A histidine on a β-strand, with methionine side chains nearby, marked the binding site on the target, a glyoxalase/bleomycin resistance protein/dioxygenase from Cyanophyceae. A 67-residue minibinder covered this sheet and the adjoining loops with two helices and a C-terminal tail. All structures and binding effects described here were computed, and none was measured.

Target sequence: MQLNSYLMFNGNCDAAFKFYEHCFGGKIVTRMTHQEAPSAENVPSNWQDKIMHICLDLGERLLMGSDSPPGYFESPQGFYVQISLDDPAEADRIFQALAENGTIRMPFEQTFWAFRFGMLVDQFGTPWMINCEKAV

Starting binder: SNEELQRQARRYYSILARGFKRLDDHEKNGSLSDAEVEADREAVREGWLETIALAAILTERRVPVQL

Computed backbone of the complex, before any changes:
């Protein structure tokens, strides 16, 4: 069984995925704007550069997303995307990178179950948990 | 099959794109009735959801998405 995430954005999906590629590494393996589709001539000009579908390949998991049509976007609520890492230095780096211009909800610190755990909402509104259990 | 997924993705994307155009034209010119606006909004929503669902399946299969 595989579990992959599909994220929705309000016109800033391209910027968000470039940011995630910077934060996590991996490779954007699919990036399709409306402009690139053969029937795109019918799509309004201000929507042509928006993301129809994008995928960041993280190795064992895929992170996917798109820009919701105008009037259909709903801010992400009621969940967190949880990432577990073994390397503490990489976990610290990723948490700090994701938190840039975001909101920290739980500081990235030692807990009774983890060497580091933290919670944040990033600058694009995606909520994350970062967990590093090494040295438990 | 992957070919069928691609055909359906193109079909739903075309429905989405046409709905976008009709709604955009209406906002500028008032070309649609209230019933037509509602139908086109639903077509855009359905076309969007079906297109991204098929794109996600193709991507998981490592098949290029071609709309």
């Amino acid at each position: 069984m595989q579990l992959n995430s599909y994220l929705m954005f309000n016109g800033n999906c391209d910027a968000a995925f470039k940011f995630y590629e910077h934060c996590f590494g991996g490779k954007i393996v699919t990036r399709m704007t409306h402009q690139e589709a053969p029937s795109a001539e019918n799509v309004p000009s201000n929507w042509q550069d928006k993301i129809m579908h994008i995928c960041l390949d993280l190795g064992e998991r895929l992170l996917m997303g798109s820009d919701s049509p105008p009037g259909y976007f709903e801010s992400p609520q009621g969940f967190y995307v949880q990432i577990s890492l073994d390397d503490p230095a990489e976990a610290d780096r990723i948490f700090q990178a994701l938190a840039e211009n975001g909101t920290i909800r739980m500081p990235f610190e030692q807990t009774f179950w983890a060497f580091r755990f933290g919670m944040l909402v990033d600058q694009f509104g995606t909520p994350w948990m970062i967990n590093c259990e090494k040295a438990v | 099959s992957n070919e069928e997924l691609q055909r359906q993705a193109r079909r739903y994307y075309s429905i989405l794109a046409r709905g976008f155009k009709r709604l955009d034209d209406h906002e500028k010119n008032g070309s649609l009735s209230d019933a037509e606006v509602e139908a086109d909004r639903e077509a855009v929503r359905e076309g969007w959801l079906e297109t991204i669902a098929l794109a996600a399946i193709l991507t998981e299969r490592r098949v290029p998405v071609q709309l």

Each step mutated the current lead, the best binder so far, and was compared with it. The starting binder was the first lead.

## Step 1: R41L/V44A

In the binder's second helix, R41 made a backbone hydrogen bond with target Y72, and V44 lay against target P69 and Y72. Predicted affinity was about the same with R41L/V44A, and the lead was kept. L41 retained the bond, while A44 only grazed Y72, suggesting that the valine's packing was dispensable.

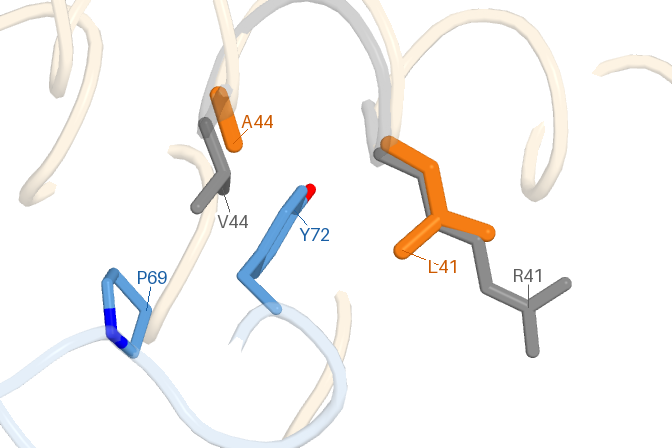
R41L/V44A beside target P69 and Y72, with old side chains in gray, new ones in orange and target residues in blue. Here and below, any dashes link polar atoms that lie close in one sampled model; the text counts only contacts that most of the models share.

## Step 2: T59W

T59, late in the second helix, hydrogen-bonded to target H53 and packed against target C55 and M64. T59W was predicted to destabilize the complex severely and was dropped. The tryptophan touched target V29, C55 and L62 but lost H53 and M64. Its large ring probably could not fit where the threonine had sat.

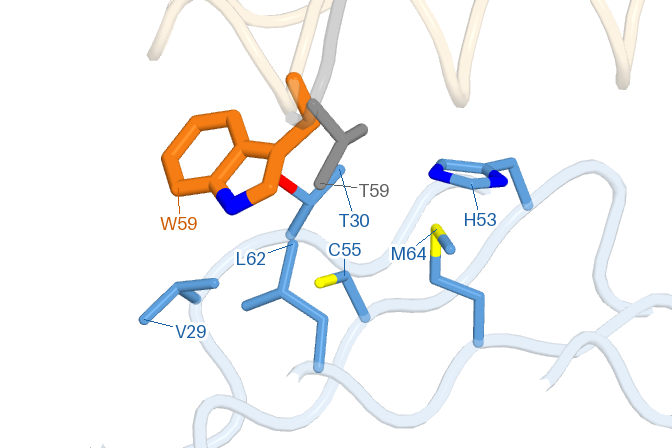
T59W with target V29, T30, H53, C55, L62 and M64.

## Step 3: R18H/I52Q

R18, in the first helix, brushed target N42, while I52, in the second, rested on target Y6 and M8. R18H/I52Q left the modelled interaction essentially unchanged and was not adopted. H18 made no lasting contact. Q52 kept Y6 and exchanged M8 for a hydrogen bond to target S66, which may have offset the lost hydrophobic packing.

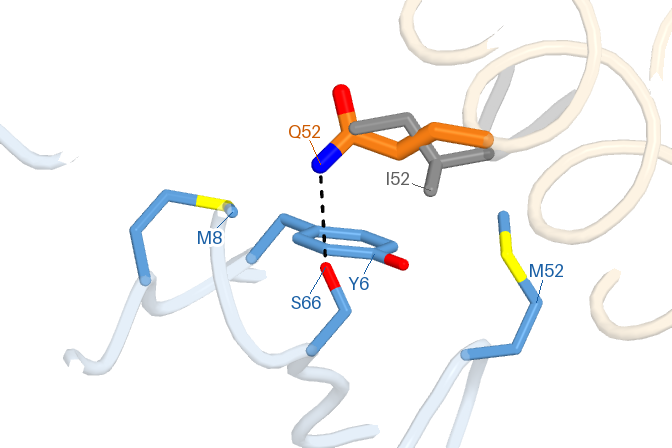
I52Q with target Y6, M8, M52 and S66.

## Step 4: R41Q

R41Q alone replaced the arginine that shared a backbone hydrogen bond with target Y72. Predicted affinity held steady, so the lead stayed. Glutamine preserved the bond, as leucine had, suggesting that it did not require a positive charge.

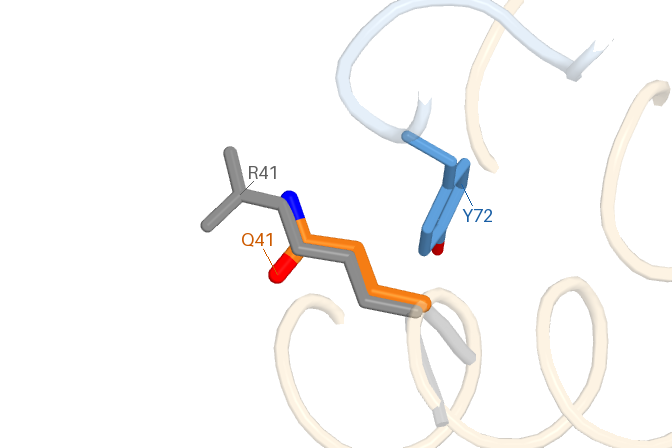
R41Q beside target Y72.

## Step 5: S14A/Q66P

S14 in the first helix lightly touched target S39, and Q66 in the tail lightly touched target M32. By the model, S14A/Q66P was about as likely to bind as the lead, and it was set aside. A14 still grazed S39, P66 grazed target P38, and binder L67 reached target A37. Both positions seemed too peripheral to matter much.

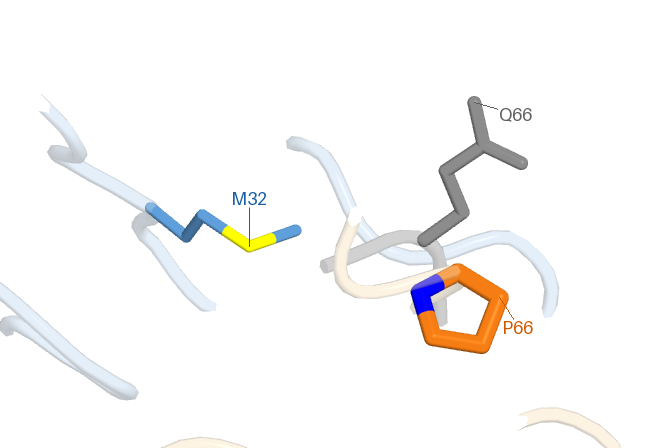
Q66P near target M32.

## Step 6: T59L

T59L put a purely hydrophobic side chain in place of the threonine that bonded to target H53 beside C55 and M64. Predicted affinity fell sharply, and the mutation was rejected. The model could not place this binder reliably, so its contacts were unknown. Leucine lacks a hydroxyl and is larger than threonine, and either difference could have been responsible.

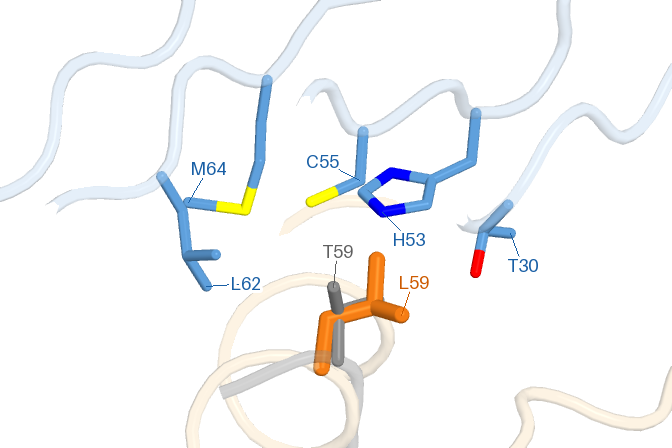
Position of T59L relative to target T30, H53, C55, L62 and M64.

## Step 7: A55P

A55 sat within the second helix against target H53. A55P was far less likely to bind, by the model, and was discarded. No dependable bound arrangement emerged. Proline cannot donate a backbone hydrogen bond and probably distorted the helix where it crossed the target's sheet.

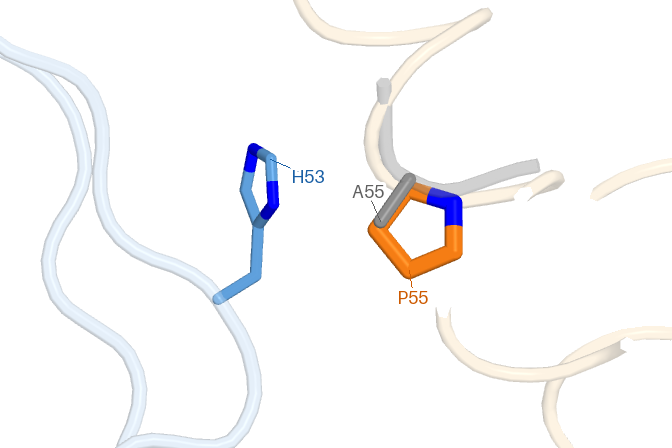
Position of A55P relative to target H53.

## Step 8: F20W

F20, in the first helix, nestled among target V43, P44, W47, P69 and P70. F20W was predicted to stabilize the complex and became the current lead. Tryptophan kept all five partners and added target H34, against which binder Y13 now also packed. The broader ring probably filled this largely nonpolar hollow more completely.

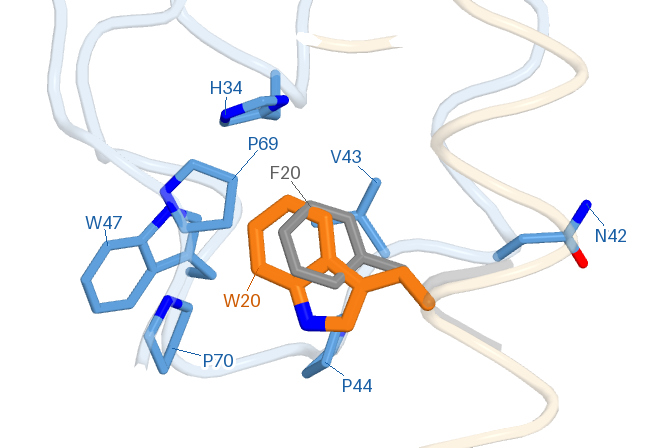
F20W among target H34, N42, V43, P44, W47, P69 and P70.

## Step 9: L67I

The binder's last residue, L67, lay on target M32 and M52. L67I made no appreciable difference to predicted affinity and was not retained. Isoleucine reached both methionines, whose flexible side chains could presumably accommodate either branching pattern.

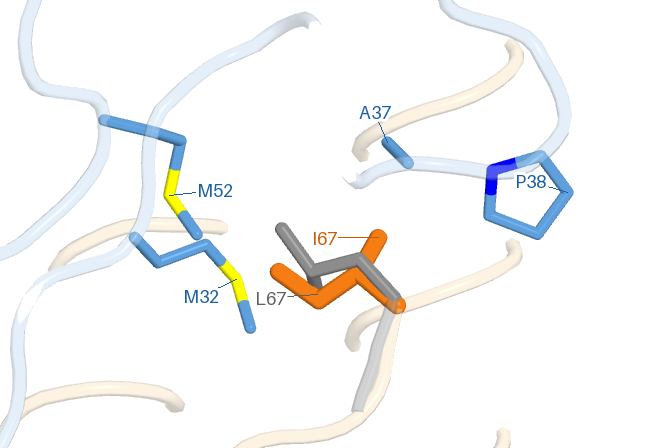
L67I with target M32, A37, P38 and M52.

## Step 10: R41Q/V44H

In the current lead, R41 kept its backbone bond with target Y72, and V44 packed against that tyrosine. The modelled interaction got weaker with R41Q/V44H, and the pair was dropped. H44 touched target P69 and hydrogen-bonded to Y72, and binder R45 gained a backbone bond with Y72. However, Q41 lost its bond, and binder Y13 lost its packing on target H34. Since R41Q had been neutral in the starting binder, the bulkier histidine was the likelier cause.

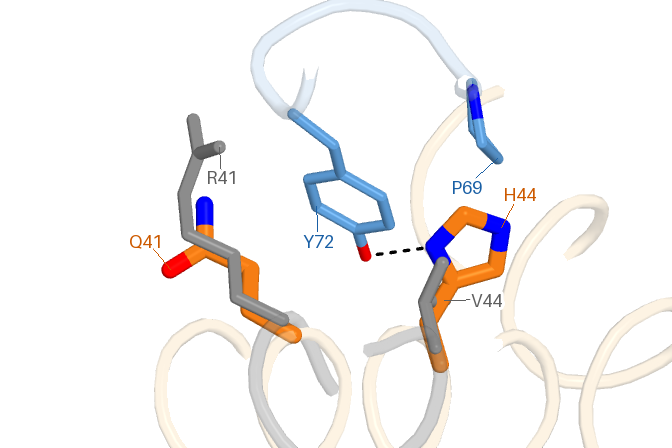
R41Q/V44H beside target P69 and Y72.

## Step 11: L23I/V44D/V65T

L23 in the first helix skimmed target Y72, V44 packed against it, and V65 in the tail rested on target M32. Predicted affinity was much lower for L23I/V44D/V65T, which went no further. I23 made no stable contact, D44 only brushed Y72, and T65 only brushed target T30, M32 and H53. Placing polar groups at two nonpolar contacts plausibly cost packing, although the three effects were not separated.

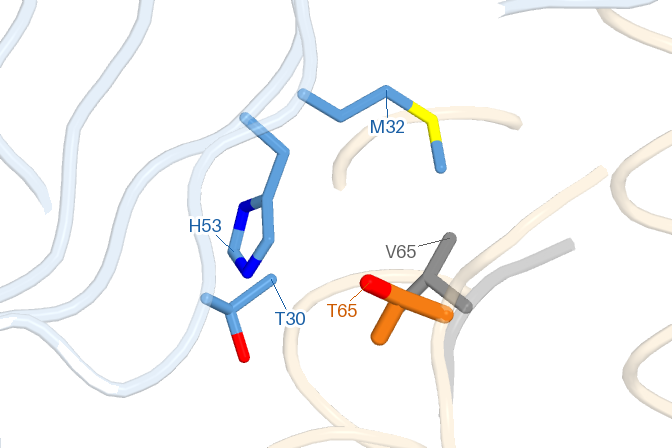
V65T with target T30, M32 and H53.

## Step 12: W48L

W48, midway along the second helix, contacted target M8, S68, P69 and Y72. With W48L, predicted affinity neither rose nor fell appreciably, and the lead stood. Leucine retained only P69. The contacts did not explain this tolerance, though the tryptophan may have been an imperfect fit.

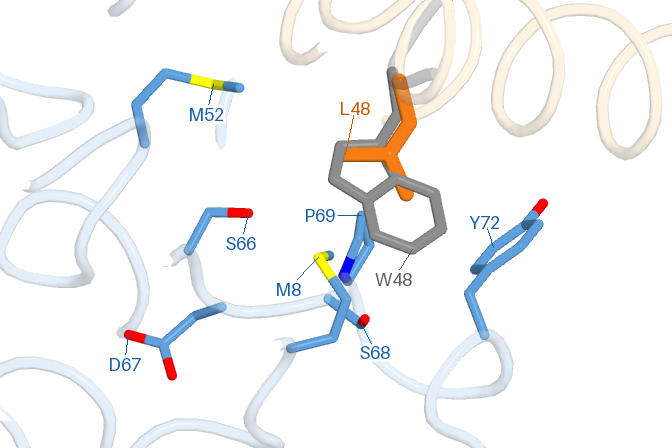
W48L with target M8, M52, S66, D67, S68, P69 and Y72.

## Step 13: A17T/L23I

In the first helix, A17 made glancing contact with target S39, N42 and V43, as L23 did with target Y72. The modelled interaction was comparable after A17T/L23I, and neither mutation was kept. T17 hydrogen-bonded to S39 and packed against V43, while I23 lost touch with the target. The small gain and loss may have cancelled, or both may have been negligible.

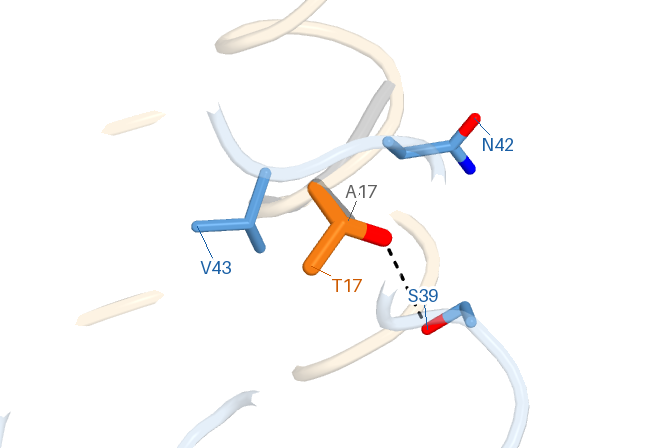
A17T with target S39, N42 and V43.

## Step 14: W48L/A55Y/Q66Y

W48 touched target M8, S68, P69 and Y72, A55 faced target H53, and Q66 grazed target M32. W48L/A55Y/Q66Y was predicted to leave the complex about as stable as before and did not replace the lead. L48 again kept only P69, while Y55 spread across target M32, M52 and H53, and Y66 met M32 and target P38. Binder R10 and Y13 also reached P38, and binder L16 reached M52, but binder L67 lost both methionines. Packing appeared to be redistributed without net benefit.

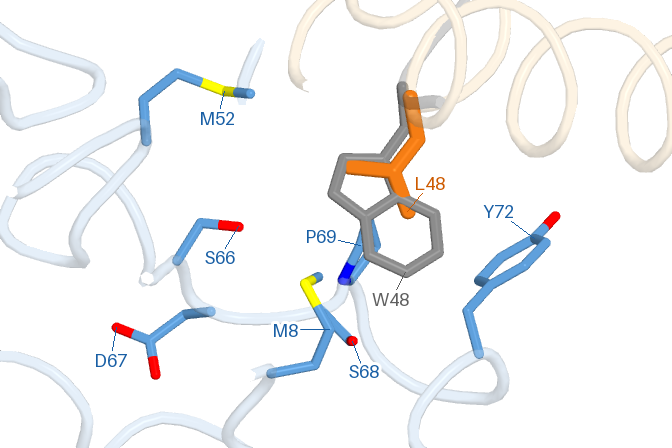
W48L, one of this step's mutations, with target M8, M52, S66, D67, S68, P69 and Y72.

## Step 15: A17L/R45V/R62N

A17 skirted target S39, N42 and V43, R45 in the second helix lay against target Y72, and R62 in the tail formed a salt bridge with target D57. Predicted affinity fell with A17L/R45V/R62N, so the lead was unchanged. L17 packed on V43 and V45 kept Y72, but N62 had no steady partner, and binder R41 lost its bond with Y72. The missing salt bridge was a plausible cause, though it was not tested alone.

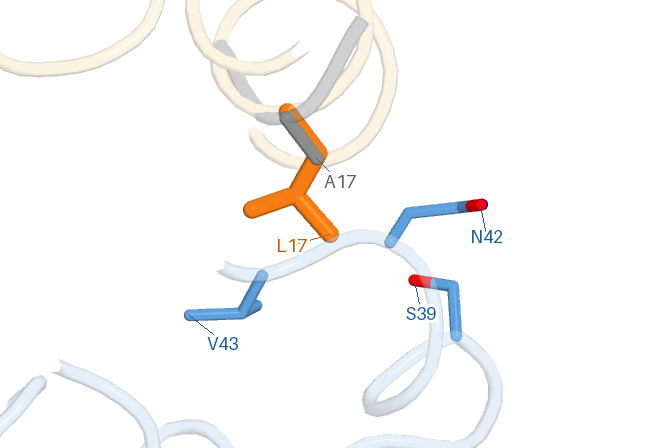
A17L with target S39, N42 and V43.

## Step 16: A17T/W48F

A17T/W48F changed the alanine bordering target S39, N42 and V43 and the tryptophan on target M8, S68, P69 and Y72. The modelled interaction got stronger, and this design became the current lead. T17 again bonded to S39 and packed against V43. F48 kept M8, S68 and P69, left Y72, and gained target M52 and D67. The phenyl ring may have seated better against the sheet. A17T had brought no gain alongside L23I, but neither mutation was isolated, so the credit belonged to the pair.

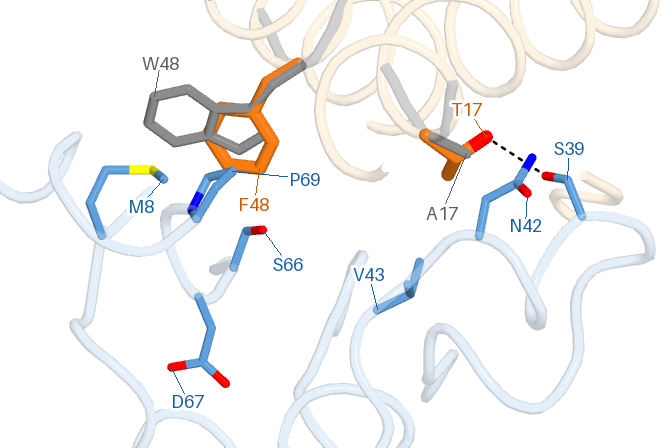
A17T/W48F with target M8, S39, N42, V43, S66, D67 and P69.

## Step 17: L16I/R41V

L16, in the first helix, lay just within reach of target M52 and P69, and R41 held its backbone bond with target Y72. L16I/R41V was predicted to destabilize the complex and was abandoned. I16 lost contact, whereas V41 kept the bond and packed against Y72. Binder T17 shifted its packing from target V43 to S39, binder D24 left target P44, and binder V44 left P69. Both new residues are β-branched, a shape less favorable in helices, and may have disturbed the fit.

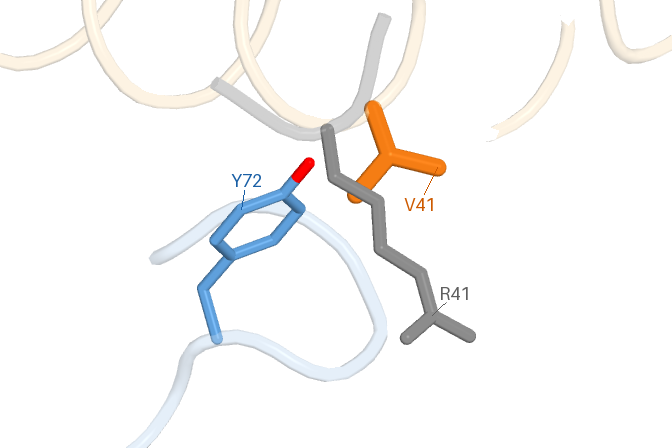
R41V beside target Y72.

## Step 18: Q8L/L16Y/I57R

Q8 in the first helix and I57 in the second had no regular target partners, while L16 only grazed target M52 and P69. Predicted affinity rose with Q8L/L16Y/I57R, and all three mutations were carried forward. Y16 hydrogen-bonded to target H34 and packed against H34 and P69, and binder E60 regained a hydrogen bond to target N4. Binder W20, D24 and V44 lost contact with target H34, P44 and P69, respectively. The tyrosine offered the most direct explanation, since L8 and R57 stayed off the interface, but their indirect effects could not be excluded.

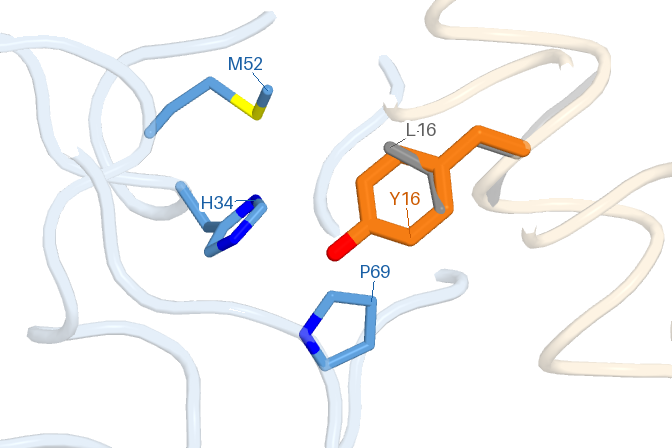
L16Y with target H34, M52 and P69.

## Step 19: T59I

T59 still bonded to target H53 and packed against target C55 and M64. T59I made the modelled interaction much weaker and was rejected. Isoleucine touched target T30, H53 and C55 but lost the hydrogen bond and M64. Because it shares threonine's β-branching, that feature alone seemed insufficient. All three replacements at this position had added bulk and removed the hydroxyl.

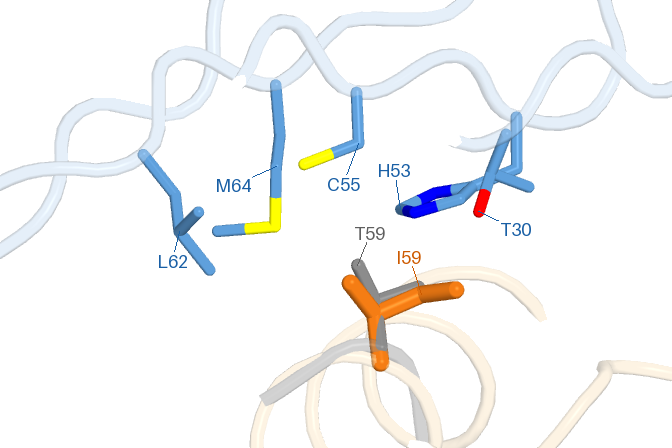
T59I with target T30, H53, C55, L62 and M64.

## Final design and target preferences

The best design came from step 18 and carried Q8L/L16Y/A17T/F20W/W48F/I57R. Its interface was modelled with confidence, and its predicted affinity was far higher than that of the starting binder.

Final binder: SNEELQRLARRYYSIYTRGWKRLDDHEKNGSLSDAEVEADREAVREGFLETIALAARLTERRVPVQL

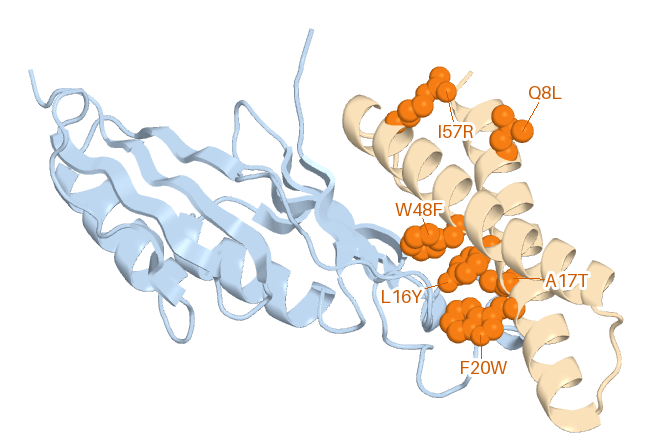
The final complex, with the target in pale blue, the binder in pale orange and side chains that differ from the start as orange spheres.

The predictions favored aromatic residues along the binder's first helix. Tryptophan at position 20 suited the hollow formed by target V43, P44, W47, P69 and P70, and was the only mutation to raise predicted affinity when tested alone. Tyrosines at 13 and 16 each offered target H34 both a ring and a hydrogen bond. T17 packed on target V43, although its bond to S39 was absent from the final model.

On the second helix, the predictions most clearly favored a small, hydrogen-bonding threonine at 59, facing target H53. The best design also placed phenylalanine at 48 against target M8, M52 and P69, and a compact valine at 44 against target Y72. In the tail, it kept R62 paired with target D57, and nonpolar V65 and L67 on target M32. Binder positions 14, 18, 52, 66 and 67 tolerated the changes tried.

The predictions argued most strongly against larger hydrophobic residues at 59 and proline at 55, where even tyrosine was accommodated. On weaker evidence from combined mutations, they also disfavored histidine or aspartate at 44, a polar residue at 65, loss of the arginine at 62, and β-branched residues at 16 and 41 together.